The target was a BrnT family toxin from Hyphomicrobiales, possibly a single domain of it.

Target sequence: MSFEAEQVFLNEPLLVAGDERHSGSERRFHALGHAGNGRRLHITFTLRYDARLIRVISARDMSRKERAVYDQQD

Starting minibinder: MSPLDALRRLRSAASRPDAPPDEAIGREAARLMSEAAEEMGSPALRRLAEQLERAVERGASREEVMVFVQLFILRALSERGYPVGPAFELAFQ

A model of the two together, with the target as the first chain:
Amino acid sequence: MSFEAEQVFLNEPLLVAGDERHSGSERRFHALGHAGNGRRLHITFTLRYDARLIRVISARDMSRKERAVYDQQD
Amino acid sequence: MSPLDALRRLRSAASRPDAPPDEAIGREAARLMSEAAEEMGSPALRRLAEQLERAVERGASREEVMVFVQLFILRALSERGYPVGPAFELAFQ
Repeated sequence: MSFEAEQVFLNEPLLVAGDERHSGSERRFHALGHAGNGRRLHITFTLRYDARLIRVISARDMSRKERAVYDQQD
Repeated sequence: MSPLDALRRLRSAASRPDAPPDEAIGREAARLMSEAAEEMGSPALRRLAEQLERAVERGASREEVMVFVQLFILRALSERGYPVGPAFELAFQ
């Protein structure tokens, strides 16, 4: 999981979206990218310790709609 | 000072009570990221800088700007061969 999530953030293409504030005190963000094994993943994450730590909350396969957007990248 | 070092300092400054306004932080981050991406000749870094530029144009908060800044720093370090694994944590639910 953490190896695949790390790979998503270090591989190309990578799309990052800021989302609206969720309930609670911590803002969540989303990323679309590839793991090293070719899986197209959607990652939900937040930042900790003054933006020095990326805390991955969940990782899942992209939806069909997300894949369509992601695959349009050069 | 290198643009990457300047980005690290901006990240630290953005967390302080006396930090500049969010718009100023975003503009400076975008400038530094674009400059660093050009110096390093990295298409991946350029694309992150472009994503940040669009976010700043839409009024991105400091938190959103820092996502791009942190991802930029980590990718730049990774491209130079530095280990970046300690910057990631998996939350168990």

Every structure here was predicted, and every verdict on binding came from those predictions rather than from measurement.

## Trial 1

With glutamate in place of Arg11, aspartate in place of Ser61 and histidine in place of Leu71, the binder scored far below the starting design, which remained the incumbent. The new acids formed salt bridges with the target's Arg52 and Arg27. His71, in helix 4, still touched target Phe9 but put a polar ring against a hydrophobic patch, a plausible cost. Binder Gln51 also lost its hydrogen bonds to the target backbone.

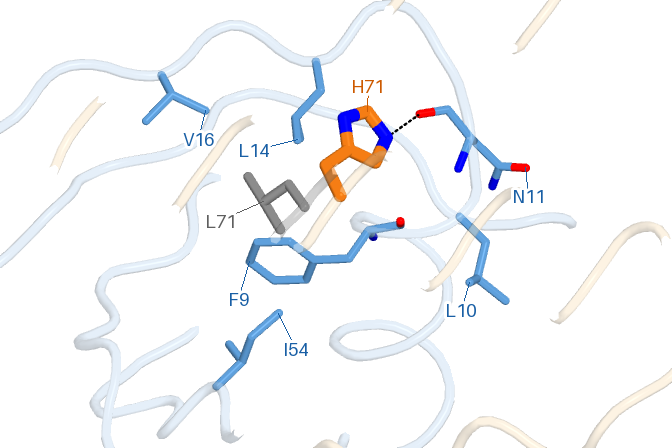
Histidine in place of Leu71, with the old side chain gray, the new one orange, and target residues including Phe9, Leu14 and Val16 blue. Dashes in these pictures mark polar contacts in a single prediction; the text counts only contacts that most of the models share.

## Trial 2

Aspartate in place of Ser12, lysine in place of Gly85 and proline in place of Ala87 made binding less likely, by the model. Asp12 gained a salt bridge to target Arg52. In the loop before the binder's strand, Lys85 found no steady partner, while Pro87 kept the backbone hydrogen bond to target Ile54. The contacts did not explain the drop, though reduced loop flexibility may have contributed.

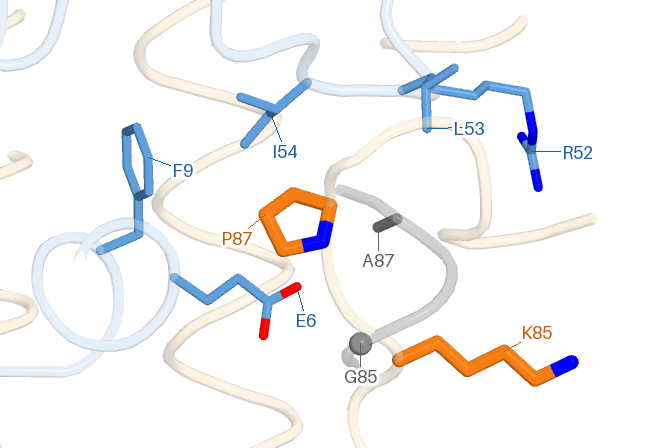
Proline in place of Ala87 and lysine in place of Gly85, near target Glu6, Phe9 and Ile54.

## Trial 3

The binder received histidine in place of Arg47, tyrosine in place of Phe88 and asparagine in place of Glu89, and scored below the incumbent. Position 47, in helix 3, traded a salt bridge with target Glu12 for a hydrogen bond to Gln73. On the strand, Tyr88 gave up phenylalanine's packing against target Glu6, Phe9 and Ile54. Asn89 lost the salt bridge to target Arg55 and the backbone pairing with Ile54 and Val56, suggesting a loosened strand.

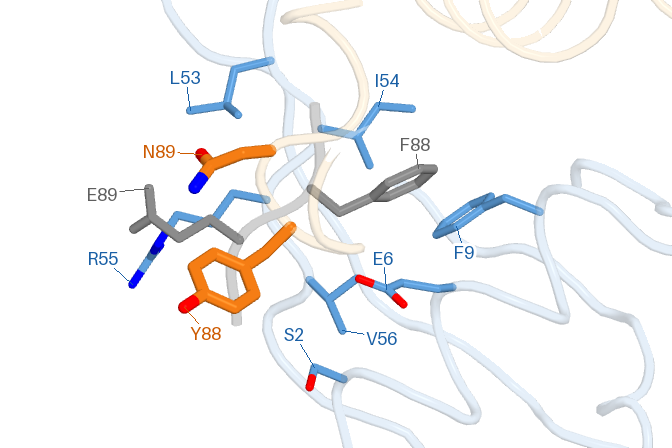
Tyrosine in place of Phe88 and asparagine in place of Glu89, beside target Phe9, Ile54 and Arg55.

## Trial 4

Glutamate in place of Gln51, proline in place of Ala87 and leucine in place of Phe88 scored far below the incumbent. Gln51, in helix 3, had hydrogen-bonded to the backbone of target Leu14 and Val16; glutamate, whose side chain cannot donate such bonds, only grazed Leu15. Pro87 and Leu88 touched just Glu6 on the target, losing the hold on Ile54 and Phe9.

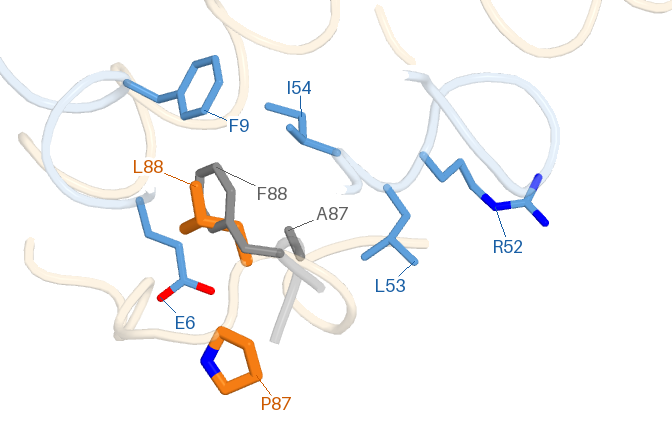
Leucine in place of Phe88 and proline in place of Ala87, near target Glu6, Phe9 and Ile54.

## Trial 5

The model rated binding far less likely with glutamate in place of Ala44, alanine in place of Phe68 and methionine in place of Leu71. It could not place this binder reliably, so only the old contacts offered clues. Ala44, in helix 3, had rested against target Glu12, which could repel another acid. In helix 4, Phe68 and Leu71 had covered target Val16 and Phe9, and alanine would supply much less hydrophobic surface.

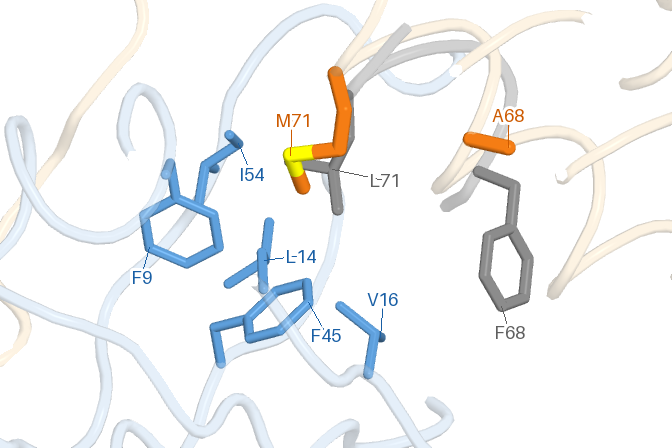
Methionine in place of Leu71 and alanine in place of Phe68, with target Phe9, Leu14 and Val16.

## Trial 6

Proline in place of Ser78 and methionine in place of Leu90 scored below the incumbent. Met90, on the strand, exchanged contact with target Met1 for Ser2, Ala5 and Glu6, keeping Val56. Pro78 lost serine's contact with target Leu10, and nearby binder Arg75 lost its hydrogen bond to that residue's backbone. Proline may have distorted helix 4.

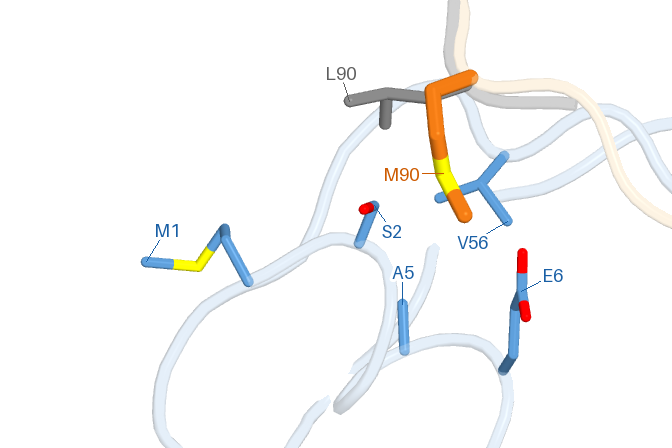
Methionine in place of Leu90, among target Met1, Ser2, Ala5, Glu6 and Val56.

## Trial 7

Alanine in place of Val67, isoleucine in place of Leu90 and leucine in place of Phe92 scored above the incumbent, and all three were carried forward. Ala67, in helix 4, kept target Phe29 but relinquished Phe45 and Leu47. Ile90, whose branched side chain suits a strand, lay against target Ser2 and Val56. Leu92 reached target Met1 and Ser58 where phenylalanine had no steady contact, and binder Gln93 paired with the backbone of target Ile57. This longer pairing plausibly helped, though no substitution was tested alone.

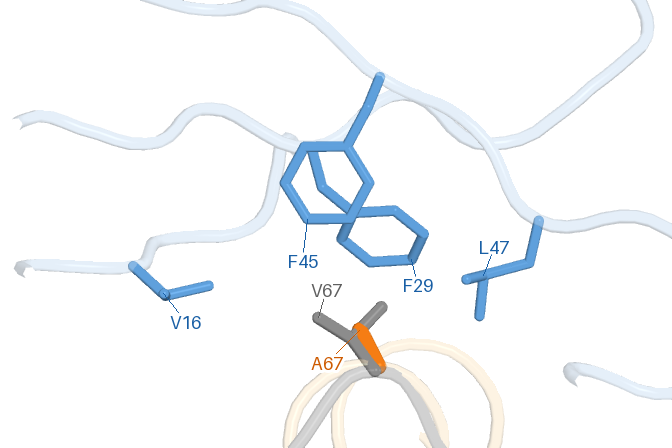
Alanine in place of Val67, facing target Val16, Phe29, Phe45 and Leu47.

## Trial 8

A design with isoleucine in place of Ala44, tyrosine in place of Glu63 and asparagine in place of Gln70 was far less likely to bind, by the model. No dependable complex emerged. In helix 4, Glu63 had touched target Arg27, and Gln70 had hydrogen-bonded to the backbone of target Arg52, a reach that asparagine might not manage. Isoleucine may also have crowded target Glu12.

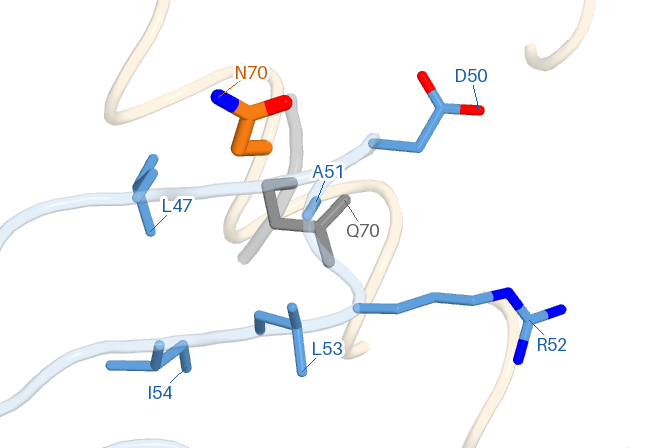
Asparagine in place of Gln70, near target Ala51, Arg52 and Ile54.

## Trial 9

Methionine in place of Glu89 and tyrosine in place of Gln93 left the binder scoring below the incumbent. Neither new residue held a steady contact. The salt bridge to target Arg55 disappeared, along with these positions' backbone bonds to target Ile54, Val56 and Ile57. The binder's strand and tail appeared to have loosened.

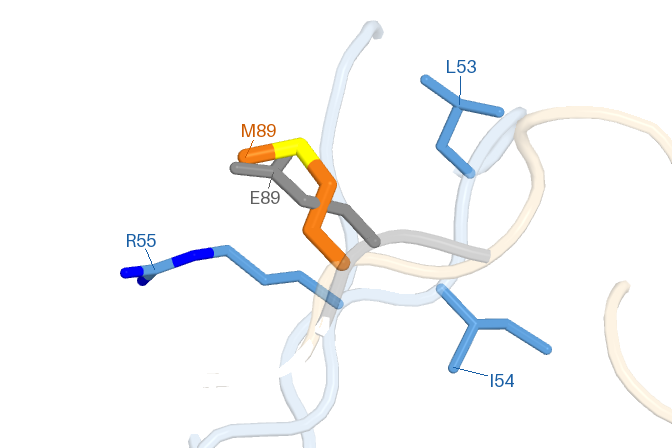
Methionine in place of Glu89, beside target Leu53, Ile54 and Arg55.

## Trial 10

Leucine in place of Ala44, alanine in place of Leu74 and threonine in place of Ser78 scored far below the incumbent. The predicted arrangement was too uncertain to read. In helix 4, Leu74 had covered target Ile54, which alanine would struggle to reach, while Ser78 had only brushed Leu10. Every larger residue tried at binder position 44 had accompanied an uncertain complex, hinting at limited room there.

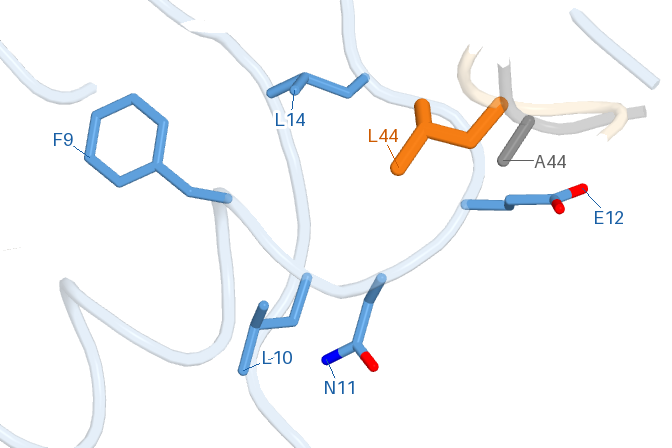
Leucine in place of Ala44, near target Asn11, Glu12 and Leu14.

## Trial 11

By the model, binding became far less likely with valine in place of Ser15, tyrosine in place of Leu48 and tryptophan in place of Ser78. Val15, in a loop, stayed against target Asp50. Tyr48, in helix 3, pressed on target Leu14 and hydrogen-bonded to the Phe9 backbone, while Trp78 leaned on Leu10. The large rings may have displaced binder Arg75, which lost its packing on Leu10 and its bond to the target's Asn11 backbone.

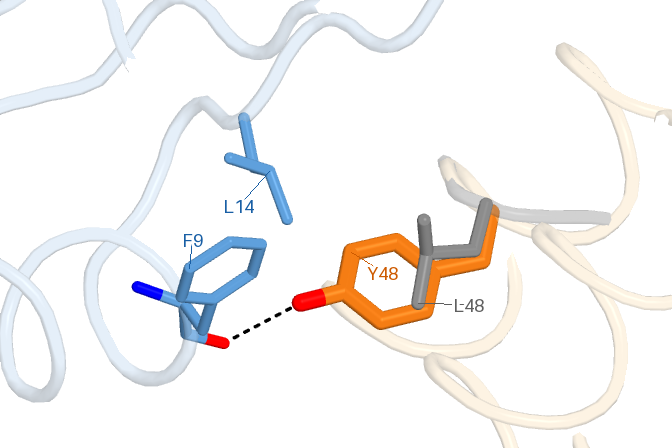
Tyrosine in place of Leu48, next to target Phe9 and Leu14.

## Trial 12

This trial put arginine in place of Ser15, tryptophan in place of Glu89 and tyrosine in place of Ile90, and scored far below the incumbent. Arg15 gained a salt bridge to target Asp50, and Tyr90 hydrogen-bonded to target Ser2 and Glu6. Trp89 preserved the backbone pairing but lost the side-chain contacts with target Leu53 and Arg55. Binder Ala91 and Leu92 also lost packing, suggesting that the bulkier strand fitted poorly.

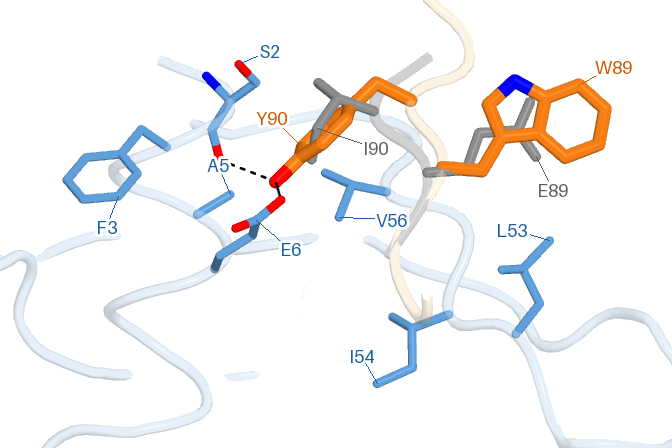
Tryptophan in place of Glu89 and tyrosine in place of Ile90, with target Ser2, Glu6, Leu53 and Val56.

## Trial 13

With tyrosine in place of Arg75, leucine in place of Phe88 and proline in place of Leu92, the score fell far below the incumbent's. Tyr75, in helix 4, spread across more of the target, from Val8 to Leu14, and Leu88 kept phenylalanine's partners. Pro92 lost target Met1 and Ser58. Disturbance of the binder's tail was one possible cause, but the contacts hardly explained so large a fall.

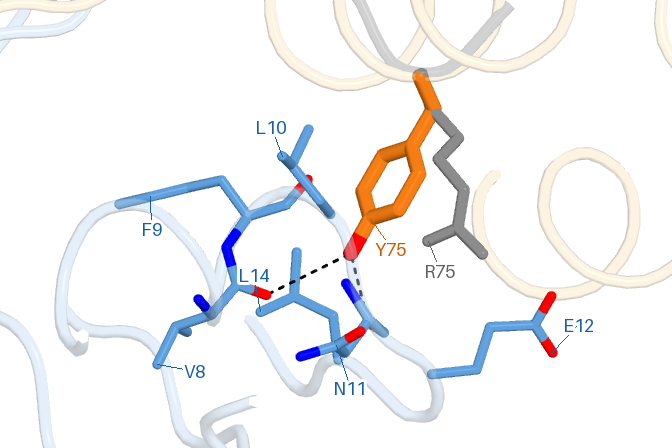
Tyrosine in place of Arg75, against target Phe9, Leu10, Asn11 and Leu14.

## Trial 14

Arginine in place of Ser61 and serine in place of Ala87 scored about level with the incumbent, which was retained. Both sat in loops. Arg61 gave up serine's hydrogen bond to target Arg27, apparently at little cost. Ser87 kept the bond to target Ile54, which ran through the backbone and needed no particular side chain.

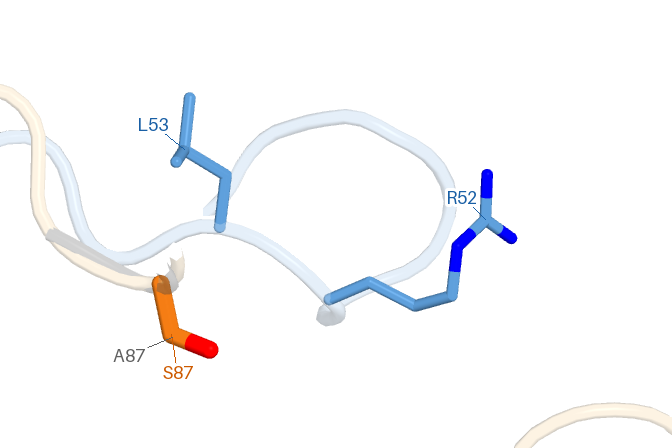
Serine in place of Ala87, near target Arg52 and Leu53.

## Trial 15

The binder was less likely to bind, by the model, with tryptophan in place of Glu64 and aspartate in place of Glu89. Asp89 kept all of glutamate's contacts. Trp64, in helix 4, lay along target Val16 to Glu20, removing a like-charge pairing with Glu20 but also a hydrogen bond to the Gly18 backbone. Binder Gln51 and Leu71 lost their hold on target Val16, so the ring may have pushed established contacts apart.

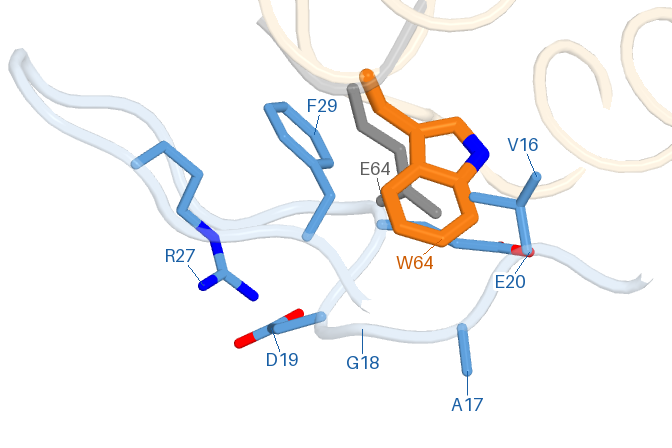
Tryptophan in place of Glu64, along target Val16 to Glu20 and Phe29.

## Trial 16

Aspartate in place of Ser12 and leucine in place of Ala49 scored above the incumbent and were both kept. Asp12, in helix 1, formed a salt bridge with target Arg52 where serine had no steady partner. Leu49, in helix 3, made no lasting target contact, though it might have firmed up the binder's fold. The same bridge had appeared in trial 2, suggesting that the loop substitutions caused that earlier drop.

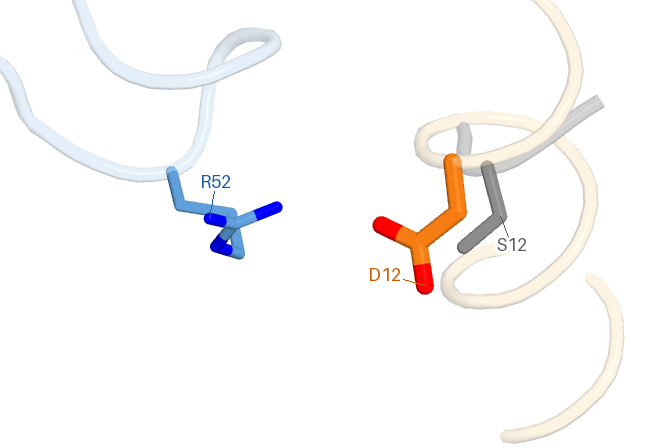
Aspartate in place of Ser12, facing target Arg52.

## Trial 17

Arginine in place of Ser15, valine in place of Gln70 and tyrosine in place of Ile90 lowered the modelled likelihood of binding. Arg15 again paired with target Asp50, and Tyr90 with Ser2 and Glu6. Val70 packed against target Leu47, Ala51 and Ile54 but could not supply glutamine's hydrogen bond to the Arg52 backbone. That loss, or reduced packing by binder Leu74, Ala91 and Leu92, may have outweighed the gains.

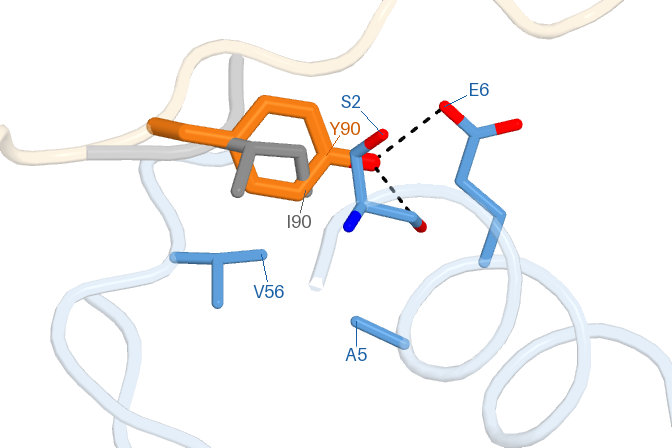
Tyrosine in place of Ile90, among target Ser2, Ala5, Glu6 and Val56.

## Trial 18

Leucine in place of Phe68, isoleucine in place of Val84 and leucine in place of Ala91 scored far below the incumbent. Each kept its target partners: Val16 for Leu68, Leu10 for Ile84, and Arg55 and Val56 for Leu91. However, binder Gln93 lost target Ile57, and binder Arg75 lost its bond to the target's Asn11 backbone. Altered side-chain sizes may have shifted the fit, though the severity remained unexplained.

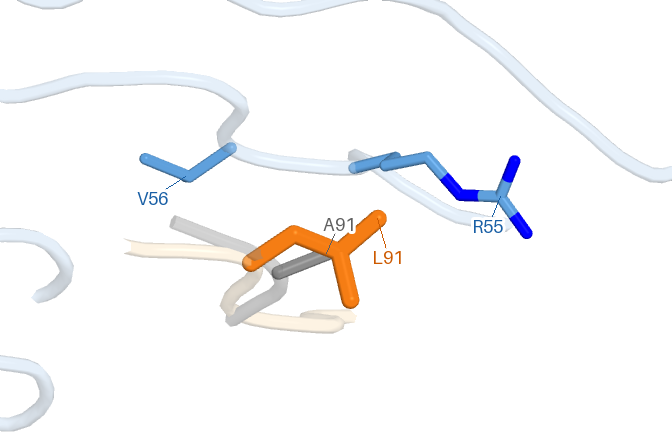
Leucine in place of Ala91, beside target Arg55 and Val56.

## Trial 19

Serine in place of Ala13, arginine in place of Ser61 and aspartate in place of Glu63 made binding more likely, by the model, and were adopted. Ser13, in helix 1, had no steady target contact, and Arg61 sat near the like-charged target Arg27. Asp63, in helix 4, formed a salt bridge with Arg27 and packed against target Phe29, both of which glutamate had only skimmed. That bridge was the likeliest benefit, although it was not isolated.

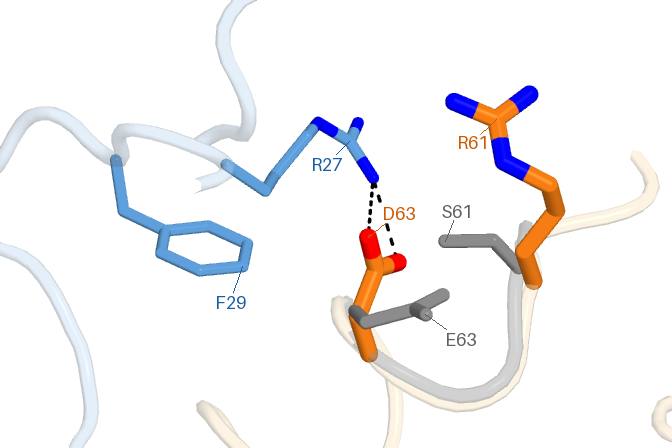
Aspartate in place of Glu63 and arginine in place of Ser61, near target Arg27 and Phe29.

## The final design

The best design combined the substitutions of trials 7, 16 and 19. It scored far above the start, with a confidently predicted interface.

Final sequence: MSPLDALRRLRDSASRPDAPPDEAIGREAARLMSEAAEEMGSPALRRLLEQLERAVERGARRDEVMAFVQLFILRALSERGYPVGPAFEIALQ

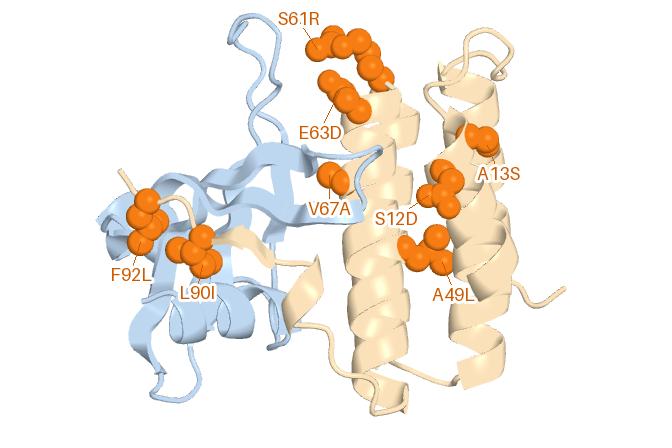
The whole final complex, with the target pale blue, the binder pale orange and side chains that differ from the start as orange spheres.

The predictions favored a binder whose residues 87 to 91 paired with the backbone of target Ile54 and Val56. That stretch did best with aromatic Phe88 against target Phe9 and Ile54, an acid at 89 for Arg55, and aliphatic Ile90 and Leu92 near the target's N-terminus. In helix 4, hydrophobic Phe68, Leu71 and Leu74 covered target Val16, Phe9 and Ile54, while a small alanine sufficed at 67.

Around this core, the model favored binder Gln51, Gln70 and Arg75 as hydrogen-bond donors to the target backbone. It also favored complementary charges: binder Asp12 for target Arg52, Asp63 and Glu64 for Arg27, and Arg47 for Glu12.

The predictions argued against enlarging binder Ala44, shrinking the hydrophobic core residues, adding proline at 78, 87 or 92, and putting bulky aromatics at 48, 64, 78, 89 or 90. These cautions were inferences, since substitutions always came in groups, but new contacts repeatedly failed to compensate for established ones that were lost.